User: How does a binder grip a surface where positively charged lysines and arginines sit beside exposed hydrophobic side chains? The target is a transposase-like protein from Bacillaceae, and the binder is a helical minibinder of 93 residues.

Target: MAKYGGKFKLMLVREYQEGKLGYNPLAEKYGMKSSAQLKRWVKVYEKFGAEGLVRKKHKETYSVPIQA

Starting binder: MSDDEKQDVQNLIDDVPDMADYVLKLKSKKARDKAVNDAIDIIIDAIGDIGGYKRKARDLAIKRAKAVKASPLSAKEKFELILEILRNLRAAA

Predicted structure:
Amino acid sequence: MAKYGGKFKLMLVREYQEGKLGYNPLAEKYGMKSSAQLKRWVKVYEKFGAEGLVRKKHKETYSVPIQA
Amino acid sequence: MSDDEKQDVQNLIDDVPDMADYVLKLKSKKARDKAVNDAIDIIIDAIGDIGGYKRKARDLAIKRAKAVKASPLSAKEKFELILEILRNLRAAA
């Protein structure tokens, strides 16, 4: 149950896009056990931008019971 | 090892609502339909990237996710089925 916050995801994606570290060393730098999550977040950012990684706090959403 | 796989799948499940929130708020049906299929492609790639679990369960989840992508279902229905597929994958570990 630790969820990564949207700011953390964006920070990692932005650092990845600087091109200095690949997925594995960047994941290791931040204590992630594998790079699979980071790779997914980068793909989401490339396709949808920051809005695909973080929920807008200003948007009114009633949570559908999506949390299972 | 299987505990790590379950957590990887759970992390993917936890990321889906953020994608769904973005996609379902797009103003046109055409935009939502395209974006949900793009999200499903990302999810399929993510299932393939989660290593160390049973190949049959992973392959089945990918097959089902591809069928959902190809279906004429709404973006909302597609996300609901994708979450069900992922929960089944997590349970199969």

Reply: It has to balance pairing charges against covering nonpolar surface, since taking a charge out of water is costly. All structures and binding changes here are computational predictions, not experimental observations. Each step mutates the parent sequence, meaning the best binder so far.

User: What does Asp18→Asn do in the binder's first helix?

Reply: Asp18 forms salt bridges with target Lys9 and Arg55 and rests against Leu53 and Arg55. The mutation ranks about level, so the parent sequence stays. Asn18 keeps the packing but trades the bridges for a hydrogen bond to the Leu53 backbone, while binder Met19 gains a backbone hydrogen bond with target Gly52. These changes may offset each other.

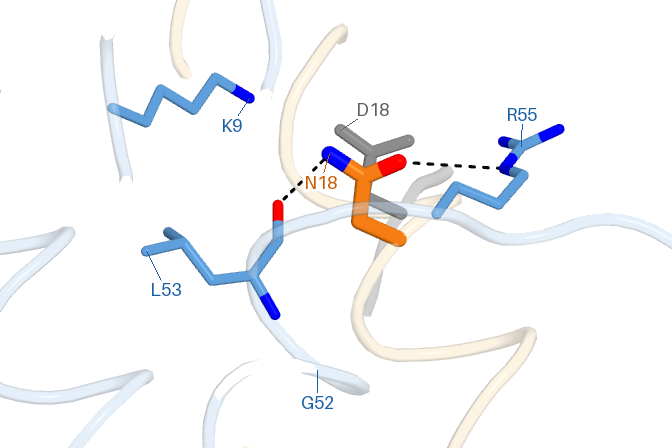
Asp18→Asn, with the old side chain gray, the new one orange, and target Lys9, Gly52, Leu53 and Arg55 blue. The close-ups each come from a single predicted structure, whose polar contacts are dashed; some don't hold up in repeat predictions, and the text doesn't count them.

User: And Leu83→Ile, in the fourth helix?

Reply: Leu83 has no stable contact with the target. Predicted binding is essentially unchanged, and leucine stays. Isoleucine makes no lasting contact either.

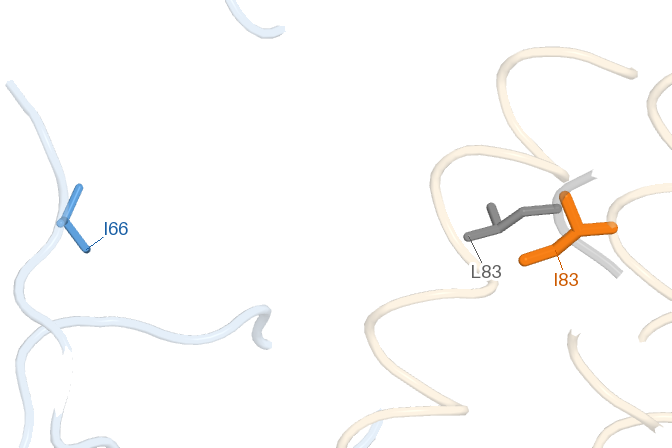
Leu83→Ile, with target Ile66.

User: What about Asp18→Ile?

Reply: This replaces the aspartate bridging to target Lys9 and Arg55. It is predicted to improve binding and joins the parent sequence. Ile18 lies against target Leu53, Val54 and Arg55, and binder Asn11 gains contact with target Tyr4. Covering this largely nonpolar stretch is probably worth more than the salt bridges.

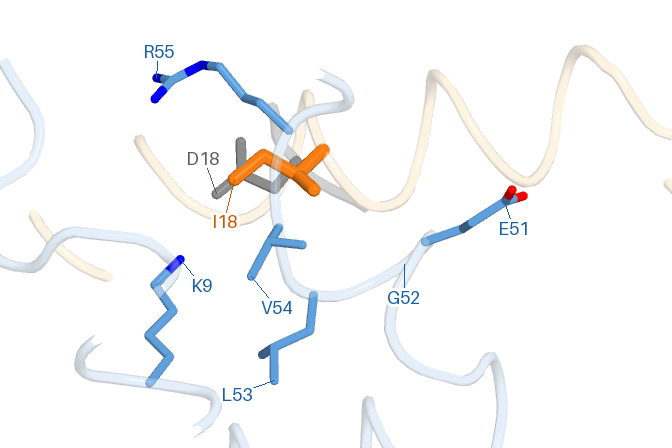
Asp18→Ile, with target Lys9, Leu53, Val54 and Arg55.

User: How does Ala46→Ser fare in the second helix?

Reply: Ala46 only grazes target Arg40. Serine ranks higher and is carried forward. It too just brushes Arg40 in this model, so the contacts do not explain the gain, although a small hydroxyl group could suit a charged neighbor.

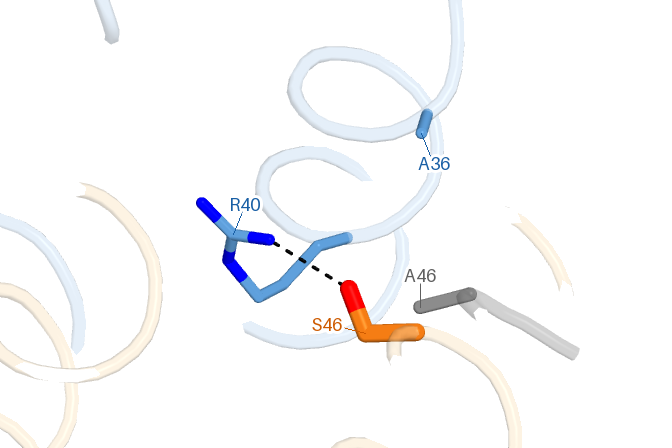
Ala46→Ser, with target Ala36 and Arg40.

User: What happens with Leu83→Tyr?

Reply: The leucine has no regular partner on the target. The ranking hardly moves, and the mutation is left out. Tyrosine finds no partner either, and binder Met19 loses contact with target Phe48 at no evident cost.

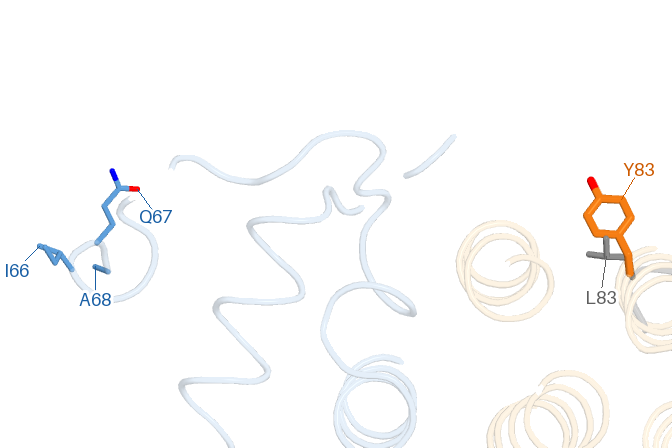
Leu83→Tyr, with target Ile66, Gln67 and Ala68.

User: And the charge reversal Glu80→Arg?

Reply: Glu80, in the fourth helix, makes no persistent target contact. The variant ranks alongside the parent sequence, which is retained. Arg80 also stays unengaged, probably explaining why its charge matters little.

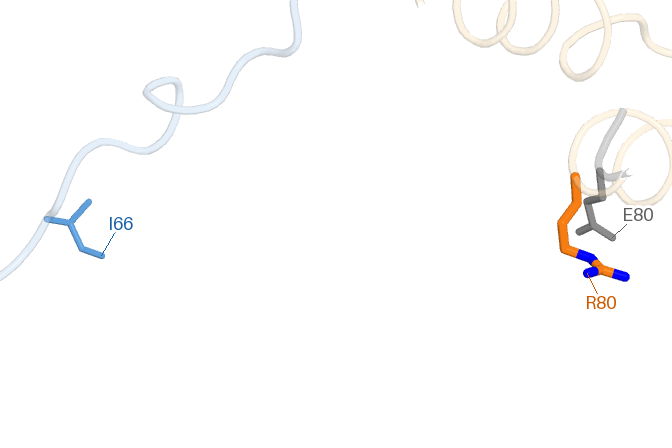
Glu80→Arg, with target Ile66.

User: What does Lys56→Ile do in the binder's third helix?

Reply: This lysine lies away from the target. No appreciable change in binding is predicted, so it stays. Isoleucine likewise has no target surface within reach.

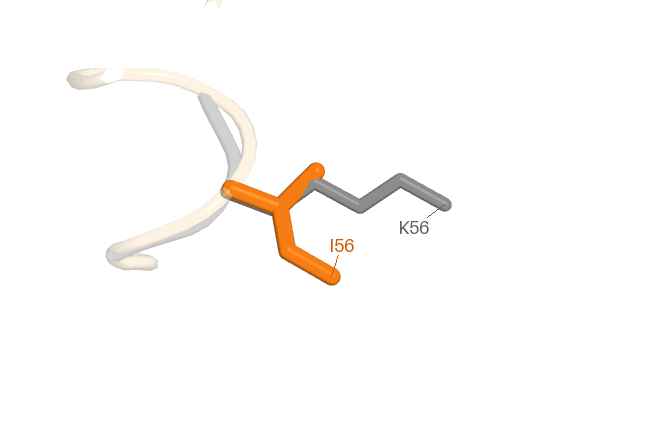
Lys56→Ile, with no target residue near enough to draw.

User: How about Ile18→Asn?

Reply: Ile18 covers target Leu53, Val54 and Arg55. Asparagine is predicted to impair binding and is not kept. It hydrogen-bonds to the Leu53 backbone and still touches Leu53 and Arg55, but loses Val54. The polar bond apparently cannot replace isoleucine's hydrophobic packing.

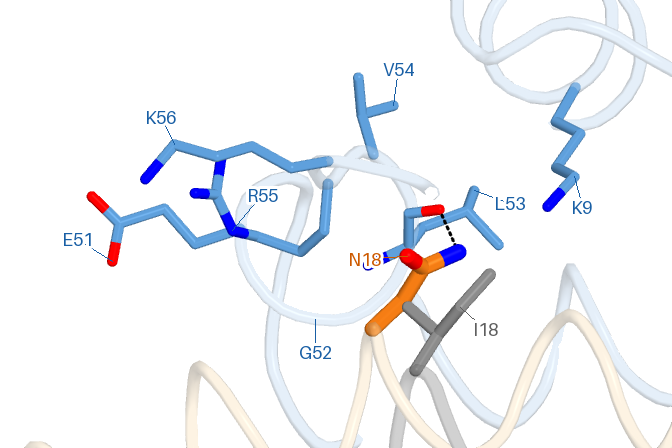
Ile18→Asn, with target Leu53, Val54 and Arg55.

User: And Leu83→Lys?

Reply: Leu83 still sits outside the interface. Lysine ranks about the same and is not adopted. Like isoleucine and tyrosine, it forms no stable target contact, suggesting that this position has little say in recognition.

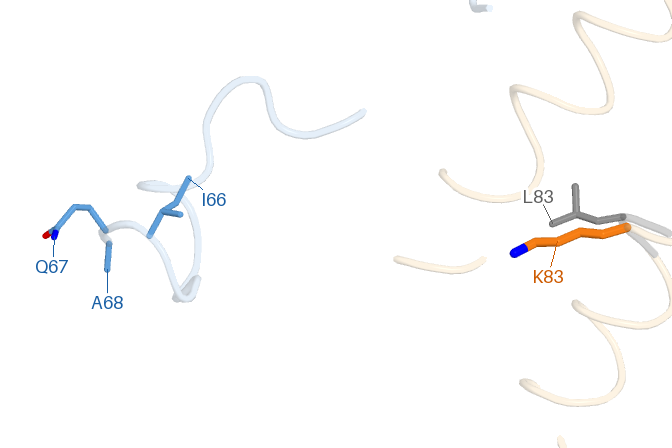
Leu83→Lys, with target Ile66, Gln67 and Ala68.

User: What comes of Ile18→Tyr?

Reply: An aromatic ring replaces the branched side chain lying on target Leu53, Val54 and Arg55. This step ranks lower, so Ile18 remains. Tyrosine touches the same residues, but binder Tyr22 loses contact with target Gly52. The larger ring may fit less well and disturb its neighbor a helical turn away.

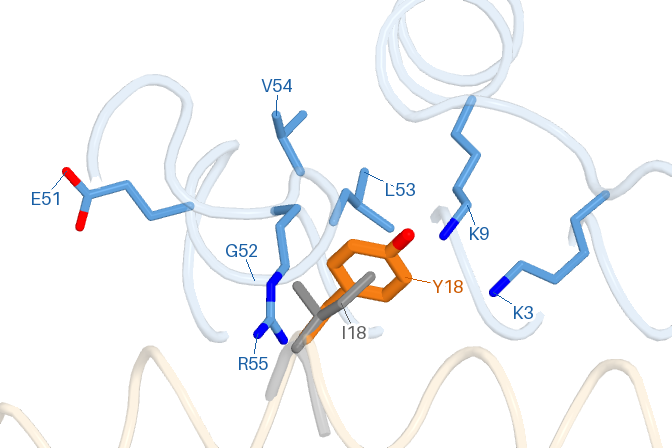
Ile18→Tyr, with target Gly52, Leu53, Val54 and Arg55.

User: What about Gly48→Leu in the binder's second helix?

Reply: Gly48 has no consistent target contact. The mutation is predicted to improve binding and enters the parent sequence. Leu48 has no such contact either, though binder Asp8 gains a hydrogen bond to target Gln37. Leucine favors helices more than glycine does, so it may act indirectly by steadying this interface helix.

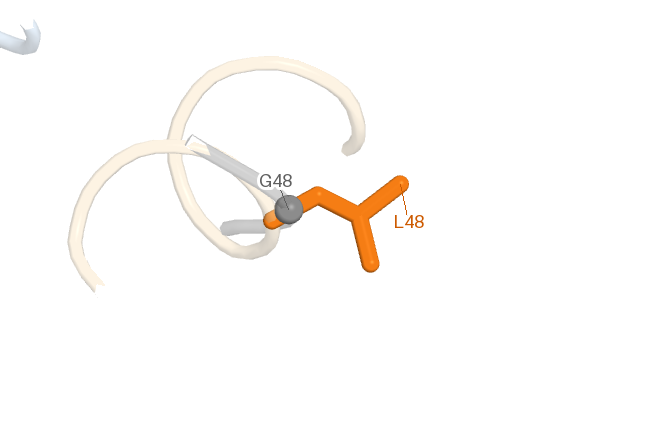
Gly48→Leu, with no target residue near enough to draw.

User: How does Asp15→Leu fare?

Reply: Asp15, in the first helix, forms salt bridges with target Lys9 and Arg40 and a hydrogen bond with Trp41. Leucine ranks far lower and is discarded. It touches target Arg40 and Leu53 but makes none of those polar bonds. Binder Ile18 gains contact with target Gly52, while binder Asn11 and Asp49 lose target Tyr4 and Ala36, respectively. The likely cost is leaving a cluster of charged and hydrogen-bonding groups without its carboxylate partner.

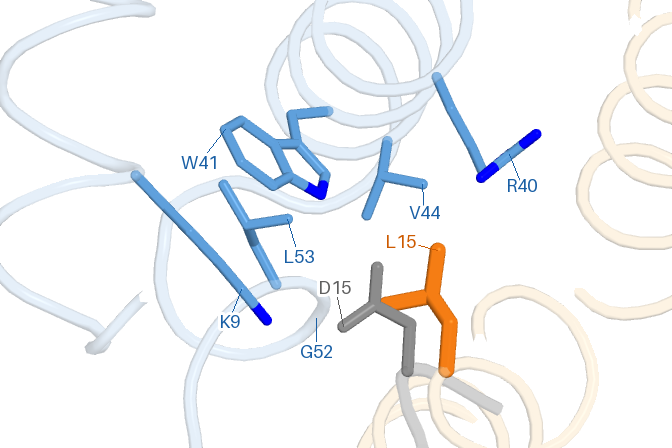
Asp15→Leu, with target Lys9, Arg40, Trp41 and Leu53.

User: And Glu5→Thr?

Reply: Glu5, early in the first helix, has no settled target partner. Predicted binding stays much the same, and Glu5 is retained. Threonine adds no contact, and the hydrogen bond from binder Asp8 to target Gln37 disappears, suggesting that this bond alone is not decisive.

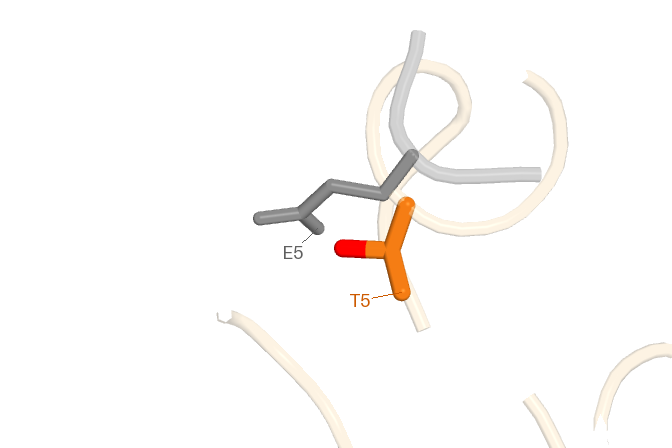
Glu5→Thr, with no target residue near enough to draw.

User: What does Asp8→Pro do?

Reply: Asp8 rests against target Gln37 and hydrogen-bonds to it. Proline is predicted to impair binding, so aspartate stays. Pro8 has no lasting target contact, although binder Asp4 gains a hydrogen bond to target Tyr4. Besides giving up Gln37, proline lacks a backbone amide hydrogen and may distort the first helix.

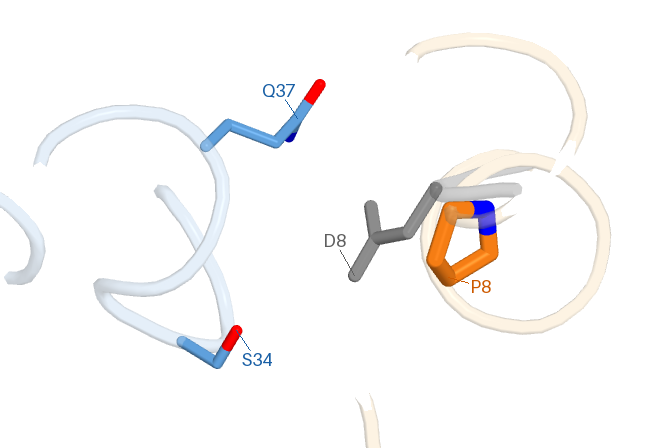
Asp8→Pro, with target Ser34 and Gln37.

User: What about Ile18→Asp in the current parent sequence?

Reply: Ile18 contacts target Leu53, Val54 and Arg55. The reversion ranks lower and is dropped. Aspartate regains the salt bridges to Lys9 and Arg55 but packs only against Arg55, and binder Asp8 loses its hydrogen bond to target Gln37. Nonpolar fit again seems to outweigh charge pairing here.

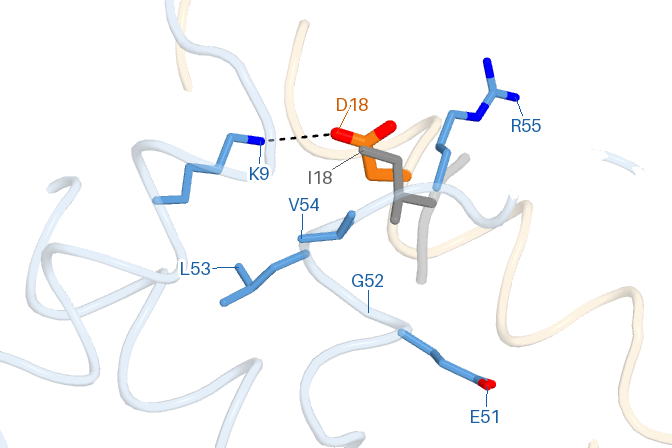
Ile18→Asp, with target Lys9, Leu53, Val54 and Arg55.

User: And Ser46→Met?

Reply: In the current parent sequence, Ser46 sits against target Arg40 and hydrogen-bonds to it. Methionine is predicted to impair binding greatly, and serine remains. Met46 touches target Ala36 and Arg40 without that bond, and binder Asp49 loses contact with Ala36. The long side chain probably crowds a space suited to a small residue.

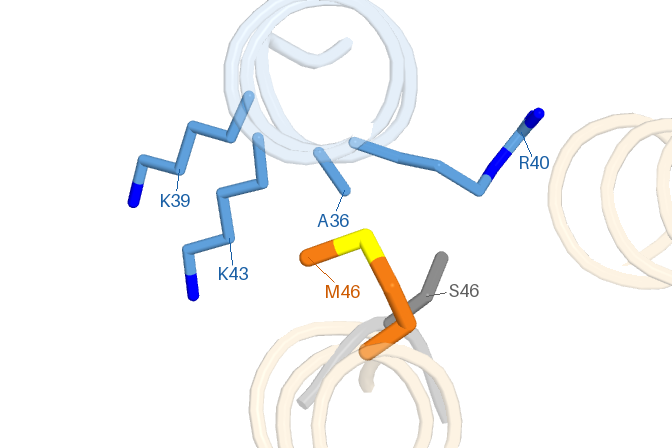
Ser46→Met, with target Ala36, Lys39, Arg40 and Lys43.

User: Which design ranks highest overall?

Reply: The one combining Asp18→Ile, Ala46→Ser and Gly48→Leu. It ranks far higher than the start, and its interface is predicted with confidence.

Its sequence: MSDDEKQDVQNLIDDVPIMADYVLKLKSKKARDKAVNDAIDIIIDSILDIGGYKRKARDLAIKRAKAVKASPLSAKEKFELILEILRNLRAAA

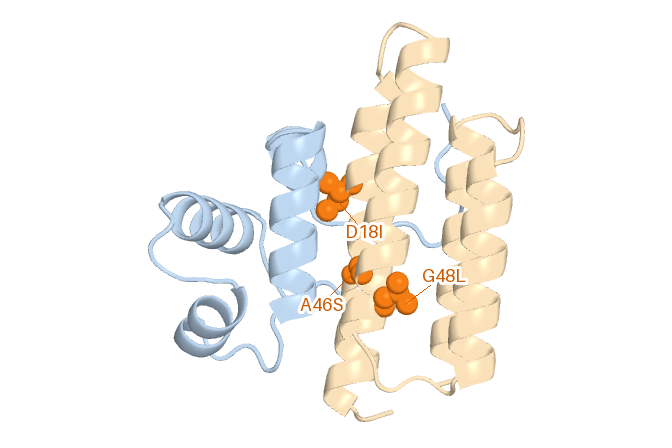
The final complex, with the target pale blue, the binder pale orange, and side chains that differ from the start as orange spheres.

User: What does this target want from a binder?

Reply: The predictions favor an interface built on the binder's first two helices. They favor aspartate at position 15 for target Lys9, Arg40 and Trp41, a branched hydrophobic isoleucine at 18 for Leu53, Val54 and Arg55, and a small polar serine at 46 beside Arg40. Leucine at 48 helps, perhaps by supporting the helix.

Binder Met19, Tyr22, Ala39 and Ile42 cover the target patch around Val44 and Phe48, binder Asn11 hydrogen-bonds to target Gln37, and binder Asp4 and Asp45 pair with target Lys33 and Lys43, though no step tests these positions. The mutations at binder positions 5, 56, 80 and 83 make little difference.

The predictions disfavor leucine in place of the carboxylate at 15, aspartate, asparagine or bulky tyrosine at 18, a long methionine at 46, and proline at 8, where aspartate meets target Gln37.